The target was a poly [ADP-ribose] polymerase from thrips of the subfamily Thripinae. Its binding site consisted mainly of loops, bordered by residues from helices and strands, and the binder was a 67-residue miniprotein. Every structure here was computed, and every binding outcome was inferred from those models, not measured.

The target sequence: MAVVERTKVHAGTAEFQDVSEFFESRNVVHGKKLQVVSIERVHNGALEQRFKDKTQEYKQTFGQVRIVRAWHGTKKLNVAPILRNNFDVTKHGQSVGHRFGAGVSFSSMSGYASNYCDKTHSACMLLANVLVSNVVEVPENTGSRVPREPPFLPGRYPLRYDTTAKNKDTMDVFVKFDKDSFLPTHVVNFRRCAAPILYSYEEEDEEDDDDKSVTDTDSDYQVDDNFDDYNAFYGFGAADDEDD

The starting binder: SLDEIVEELGFDPEDFQTYLAESIEIAEEMLASPDAPPDADFLLKADRPEYVDQVFDDFIEEQLAAR

A model of the two together, with the target as the first chain:
């Protein structure tokens, strides 16, 4: 039976830096920054072999394939089963409707994927390698019918697109329907922290554009040395006062 | 038991209450997002026993990691 190995990726290594930079780019959500706490590398030889075999199948079927890194948000309690058995295309859509298809959803943006994680300070997210050959953009599914299969490739019946997406250029949200066309590679443990008050070069460059400063757009809360003190000062004190 | 954990770790129980209140705010903000999936089970109260237990476990892990 396959053995799952989870190995700490030490801070200061190139691997840690690479995964962290991908996770932390464009990842402010709901006024919170998603901050990496720790990273584990995942090794499951059985799943890796099935991913390799599926890669060859895609090359033969579609003539080309690429590997895309992407995020998958889930509850912590789902992580161990996924690392053991892989993502399960048959279980997705069990929550209220998948917006872009009834398969396994991925995102190029950790912020988007974080909406599927535990609703807690600390959560975790999976990084995966995902096979992509032919992508079709599909409209958001707002009705009760959720497509369980992508559309047919033009002129290639009965072959279908392998991937549906909201935006195929950014791969901001995309869905896979084939088992083993994905491989979890890392677990990222993260914390939701209050985002720093915006202290931006844009504001300094746009000082003459402070016409709206009459509307109290002042960023005086930008305190250089207090980013780590968000609970005691930034988060609750100001919010509670504002709610009064 | 909480008493045994407090005695061993030396944390202030009010620190957990603050941590829990912040966690509930996070949950409420996530549920309000148009990008988040609906979660009817969570819409009731953030003081559900299972949620509180999960948050407590997270808090304890953070306390231990800080030592």
């Amino acid at each position: 039976m396959a053995v799952v190995e989870r190995t700490k990726v030490h801070a200061g290594t190139a691997e840690f830096q690479d995964v962290s930079e991908f996770f932390e780019s464009r990842n402010v959500v709901h006024g919170k920054k998603l901050q990496v706490v720790s990273i584990e590398r995942v090794h499951n030889g059985a799943l890796e072999q099935r991913f390799k075999d599926k890669t060859q199948e895609y090359k033969q079927t579609f003539g080309q394939v690429r590997i895309v890194r992407a995020w998958h948000g889930t509850k912590k309690l789902n992580v161990a089963p996924i690392l053991r058995n892989n993502f399960d295309v048959t279980k997705h859509g069990q929550s209220v409707g998948h917006r872009f298809g009834a398969g396994v959803s991925f995102s190029s943006m950790s912020g988007y994927a974080s909406n599927y994680c535990d609703k807690t300070h600390s959560a975790c997210m999976l990084l995966a390698n995902v096979l992509v050959s032919n992508v079709v953009e599909v409209p958001e599914n707002t009705g009760s019918r959720v497509p369980r299969e992508p559309p047919f490739l033009p002129g290639r019946y009965p072959l279908r697109y392998d991937t549906t997406a909201k935006n195929k250029d950014t791969m901001d949200v995309f869905v896979k329907f084939d088992k083993d066309s994905f491989l979890p590679t890392h677990v990222v443990n993260f914390r939701r922290c209050a985002a720093p008050i915006l202290y931006s070069y844009e504001e300094e460059d746009e000082e003459d554009d402070d016409d709206k400063s009459v509307t109290d757009t002042d960023s005086d809360y930008q305190v250089d040395d207090n980013f780590d003190d968000y609970n005691a000062f930034y988060g609750f004190g100001a919010a509670d006062d504002e709610d009064d | 038991s909480l008493d045994e954990i407090v005695e061993e770790l030396g944390f202030d129980p009010e620190d957990f209450q603050t941590y829990l209140a912040e966690s509930i705010e996070i949950a409420e903000e996530m549920l309000a997002s148009p990008d988040a999936p609906p979660d009817a089970d969570f819409l009731l109260k953030a003081d559900r026993p299972e949620y509180v237990d999960q948050v407590f476990d997270d808090f304890i892990e953070e306390q231990l990691a800080a030592r």

At the outset, the binder's second helix lay against the target loop running from D118 to H121. The binder loop that followed touched target N115 and Y116, and the third helix made polar contacts with target residues including K76, D118 and S122. Each mutant was built from and compared with the reference, meaning the best design up to that point. All substitutions were in the binder.

## Mutant 1

M30A and D58N gave a large predicted loss. In the second helix, M30 had rested against target N115, K119 and R192, while D58 in the third had formed a salt bridge with target K76. Alanine removed most of one side chain, asparagine neutralized the other, and the binder could no longer be placed reliably. Either change could have been responsible.

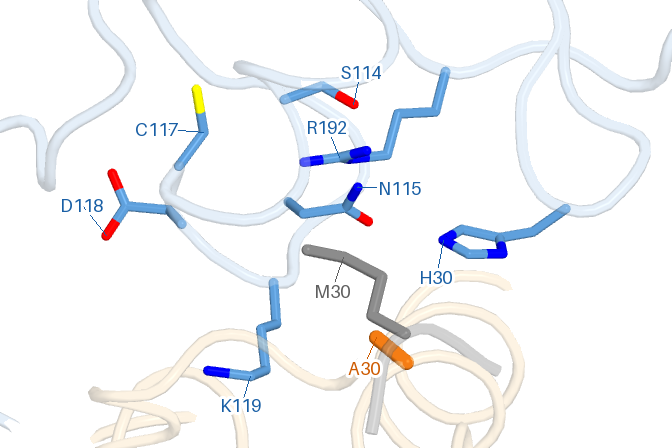
M30A overlaid on the reference pose near target N115, K119 and R192, with the old side chain gray, the new one orange and target residues blue. The close-ups each come from a single predicted structure, whose polar contacts are dashed; some don't hold up in repeat predictions, and the text doesn't count them.

## Mutant 2

Together, I26D, L31W and F42W were predicted to weaken binding sharply. I26 had packed against target T120, H121 and R192, and both L31 and the loop residue F42 against target K119. No dependable pose emerged. A charge in that packed patch may have been costly, or the tryptophans too bulky.

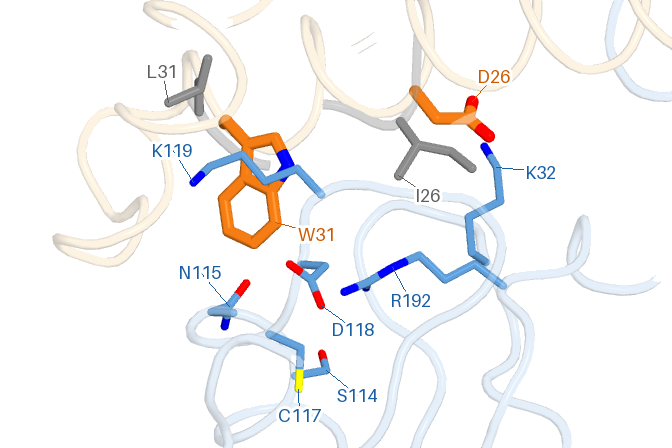
I26D and L31W overlaid on the reference pose near target K119 and R192.

## Mutant 3

S23N and A40D brought a predicted gain, and this mutant became the reference. In the second helix, S23 had only grazed the target loop, whereas the longer asparagine lay against target H121 and hydrogen-bonded to its backbone. In the binder loop, D40 picked up a faint contact with target K75.

The asparagine seemed the likelier contributor, although it was not tested alone. Elsewhere, Y19 and D35 lost their backbone hydrogen bonds to target H121 and R99, respectively, and A27 came away from target K119.

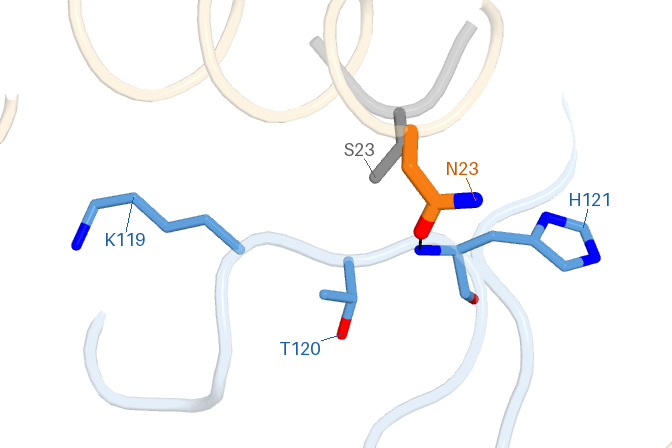
S23N beside target K119, T120 and H121.

## Mutant 4

A large predicted loss followed M30F and P37W. M30 had sat against target N115, K119 and R192, and the loop residue P37 against target N115 and Y116. With aromatic rings at both positions, the binder's placement became uncertain. Perhaps the rings fitted poorly, or the loop needed proline's rigidity.

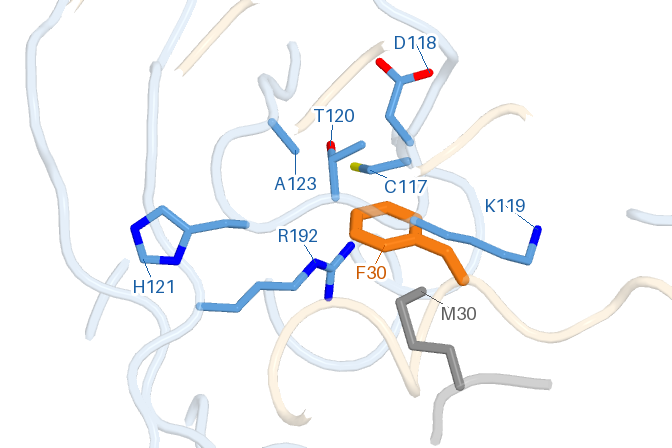
M30F overlaid on the reference pose near target K119 and R192.

## Mutant 5

I5E, E22L and K45Y were predicted to strengthen binding, and all three were carried forward. E22 had no stable target contact in the reference, but leucine there settled against target H121, plausibly offering its ring a nonpolar surface. Y45, in the loop, now brushed target K119, and A27 regained its packing on that lysine. Position 5, in the first helix, stayed out of the interface. The individual contributions could not be separated.

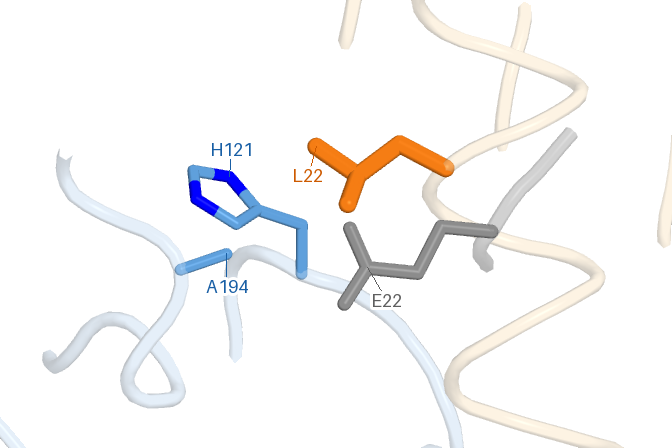
E22L near target H121 and A194.

## Mutant 6

With Y19S, N23L and E62L, predicted binding fell steeply. Y19 and N23 had both leaned on target H121, with N23 also bonding to its backbone, and E62 in the third helix had hydrogen-bonded to target S122. Serine removed an aromatic surface, and neither leucine side chain could make a hydrogen bond. Any of these changes might explain why no convincing complex was found.

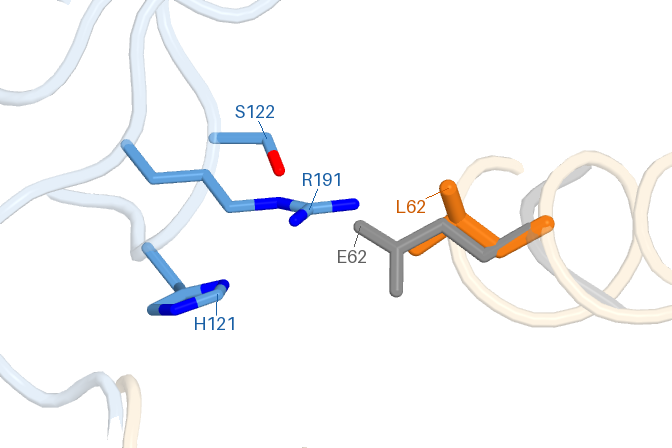
E62L overlaid on the reference pose near target H121, S122 and R191.

## Mutant 7

A27Y, P34L and Y51Q produced a large predicted loss, leaving the pose unresolved. From the third helix, Y51 had packed against target T120 and hydrogen-bonded to the backbone of target K119, a double role that glutamine probably could not fill. Tyrosine may also have crowded the spot where A27 met that lysine. The loop residue P34 had made no lasting contact.

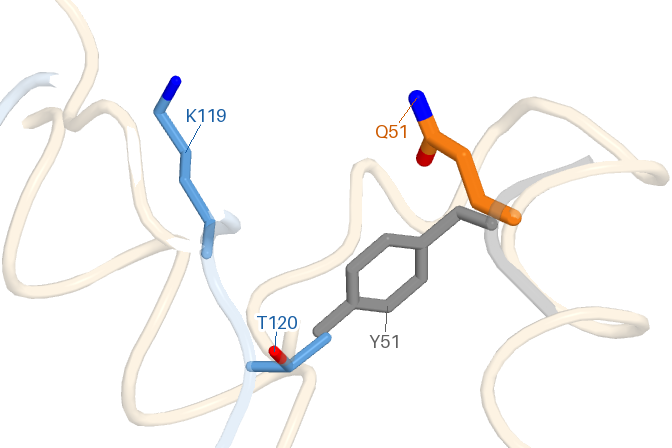
Y51Q overlaid on the reference pose beside target K119 and T120.

## Mutant 8

The combination of I26Y, A27K and Y45L was predicted to weaken binding greatly. I26 had fitted against target T120 and H121, and A27 against target K119, which Y45 only skimmed. The mutant had no trustworthy pose. Extra bulk at position 26 or a positive charge beside the target lysine could have disrupted the fit.

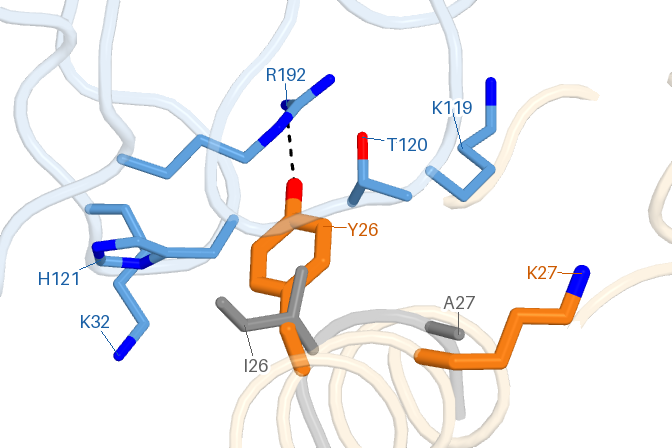
I26Y and A27K near target K119, T120, H121 and R192.

## Mutant 9

For L22V, N23E and E29I, all in the second helix, the predicted loss was large. L22 and N23 had engaged target H121, and E29 had formed a salt bridge with target K32. Valine had less reach, glutamate lacked asparagine's hydrogen-bond donor, and isoleucine had no charge. With no reliable model of the complex, these remained only possible causes.

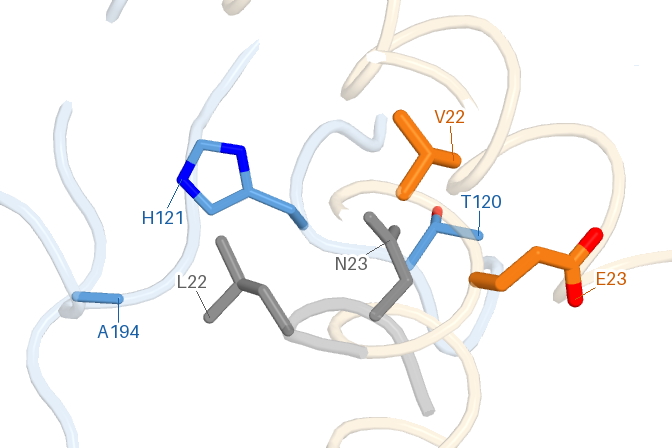
N23E and L22V overlaid on the reference pose near target T120 and H121.

## Mutant 10

A27E, M30A and Q54L led to a heavy predicted loss and an uncertain placement. A27 and M30 had contacted target K119, M30 also reached target R192, and Q54 in the third helix had hydrogen-bonded to target D118. Any attraction between the new glutamate and the target lysine apparently failed to offset the added bulk at 27, the shortened side chain at 30 or the missing amide at 54.

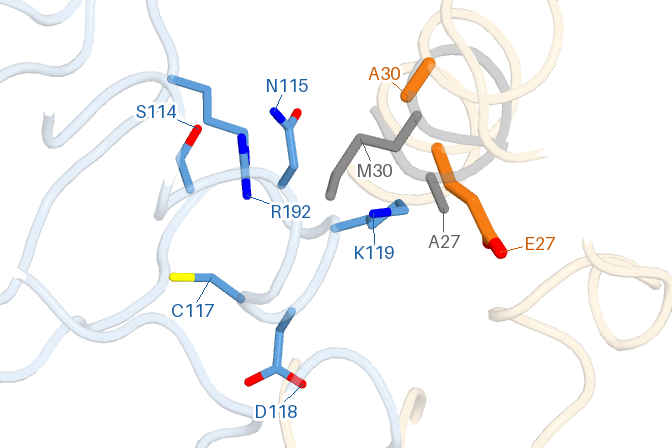
M30A and A27E near target D118, K119 and R192.

## Mutant 11

A27G and P37Y were predicted to weaken binding severely. A27 had touched target K119, and P37 target Y116, but their replacements could not be located with confidence. Glycine may have loosened the second helix, while tyrosine may have reshaped the loop or crowded its partner.

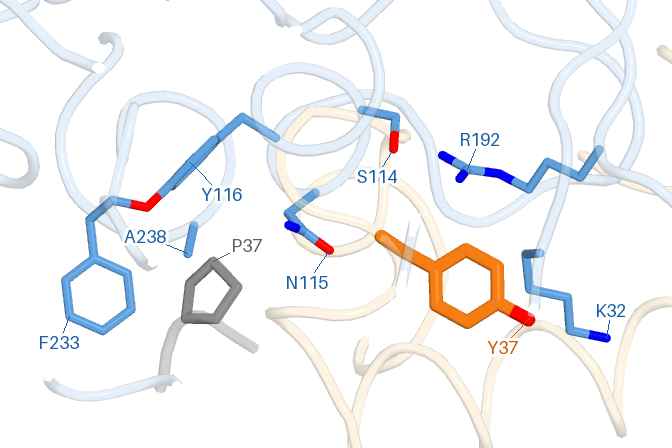
P37Y overlaid on the reference pose near target N115 and Y116.

## Mutant 12

E14A, D53Q and E62M yielded a predicted gain, making this the new reference. Positions 14 and 53, in the second and third helices, had no stable target contact before or after. Methionine at 62 gave up the hydrogen bond to target S122 and only lightly met target R191 and L198.

The pose shifted, however, with Y19 gaining a hydrogen bond to target H121 and M30 regaining contact with target N115. The benefit may have come from this repositioning, since the substituted residues' own contacts did not explain it.

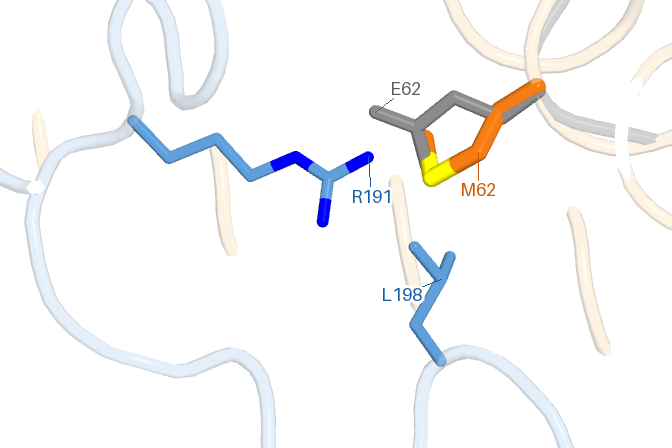
E62M near target R191 and L198, with the previous binder overlaid on the new pose.

## Mutant 13

Y19F, L22I and S33G resulted in a predicted loss. Phenylalanine still lay against target H121 but, lacking the hydroxyl, made no hydrogen bond, and isoleucine scarcely reached that histidine. In the loop, glycine kept a faint contact with target H30 and lost one with target N115. The binder also moved. A looser hold on target H121 was a plausible cause.

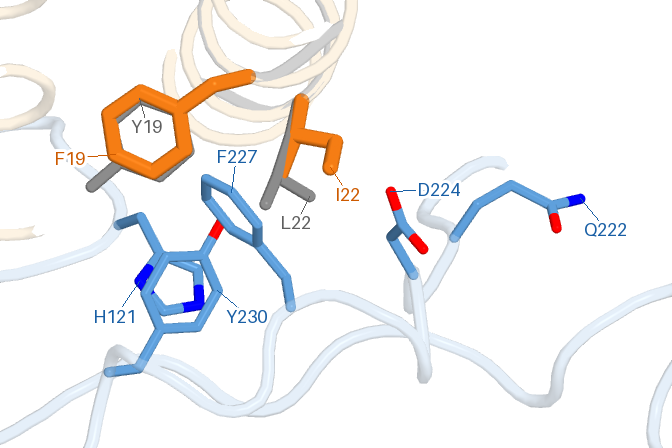
Y19F and L22I around target H121, with the previous binder overlaid on the new pose.

## Mutant 14

N23S and M62E, both returns to starting residues, caused a large predicted loss. Serine still bonded to the backbone of target H121 and packed against target T120, while glutamate recovered its hydrogen bond to target S122 and salt bridge with target R191. Yet the pose changed, Y19 lost its bond to target H121, and P37 left target Y116. The restored polar contacts may have come at the expense of the overall fit.

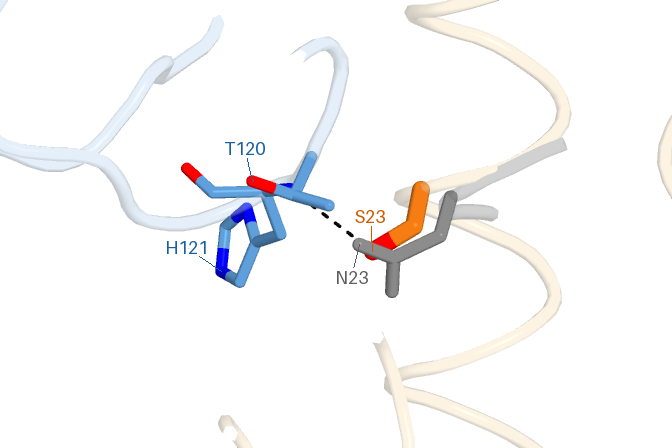
N23S beside target T120 and H121.

## Mutant 15

A27V, Y51L and D58G were predicted to weaken binding drastically, and no credible pose remained. Valine added branching where A27 had met target K119. Leucine could not reproduce Y51's hydrogen bond to that residue's backbone and may have fitted target T120 less well. Glycine removed the salt bridge to target K76 and possibly destabilized the third helix.

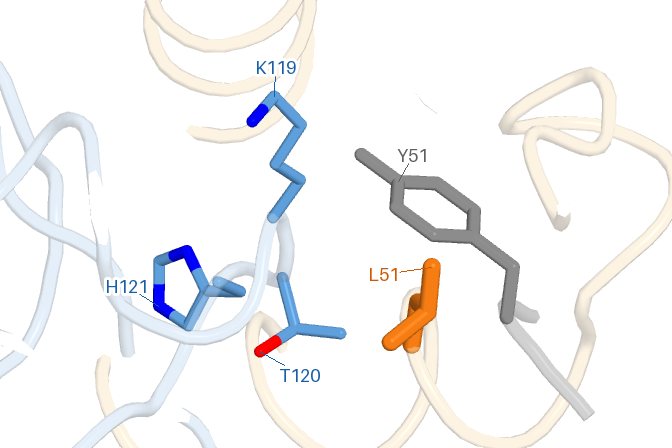
Y51L near target K119, T120 and H121.

## What the predictions favored

The best design was mutant 12, carrying I5E, E14A, E22L, S23N, A40D, K45Y, D53Q and E62M. It showed a large predicted gain over the start, with a confidently modelled interface.

Its sequence: SLDEEVEELGFDPADFQTYLALNIEIAEEMLASPDAPPDDDFLLYADRPEYVQQVFDDFIEMQLAAR

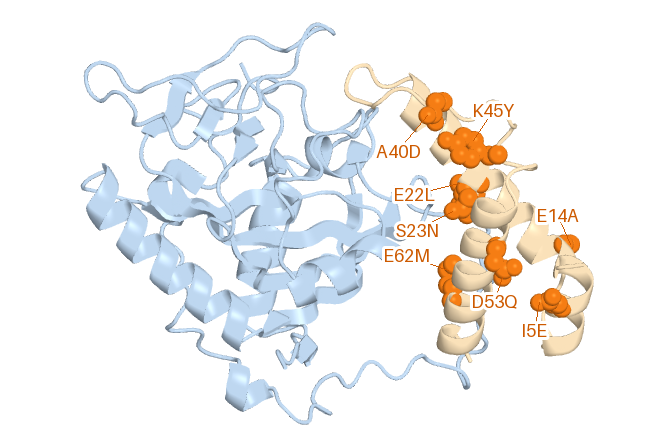
The final complex, with the target pale blue, the binder pale orange and side chains that differ from the start as orange spheres.

The predictions favored a close fit around the target loop from D118 to H121. Target H121 was best served by a hydrogen-bonding aromatic at binder position 19, leucine at 22 and a neutral amide at 23. Nonpolar I26, A27, M30 and L31 covered the patch around target K119, T120 and R192, and P37 met target V96 and Y116. Y51 and Q54 supplied hydrogen bonds to the target loop, while acidic E29, D35 and D58 paired with target K32, R99 and K76, respectively. At 62, the favored design had methionine, even though glutamate offered polar contacts.

The models disfavored combinations that replaced alanine at 27, put charge or bulk at 26, shrank M30, placed aromatics at 30 or 37, or removed the side-chain bonds made by Y19, E29, Y51, Q54 or D58. Because substitutions always came in groups, these preferences were firmer for the combinations than for any single position.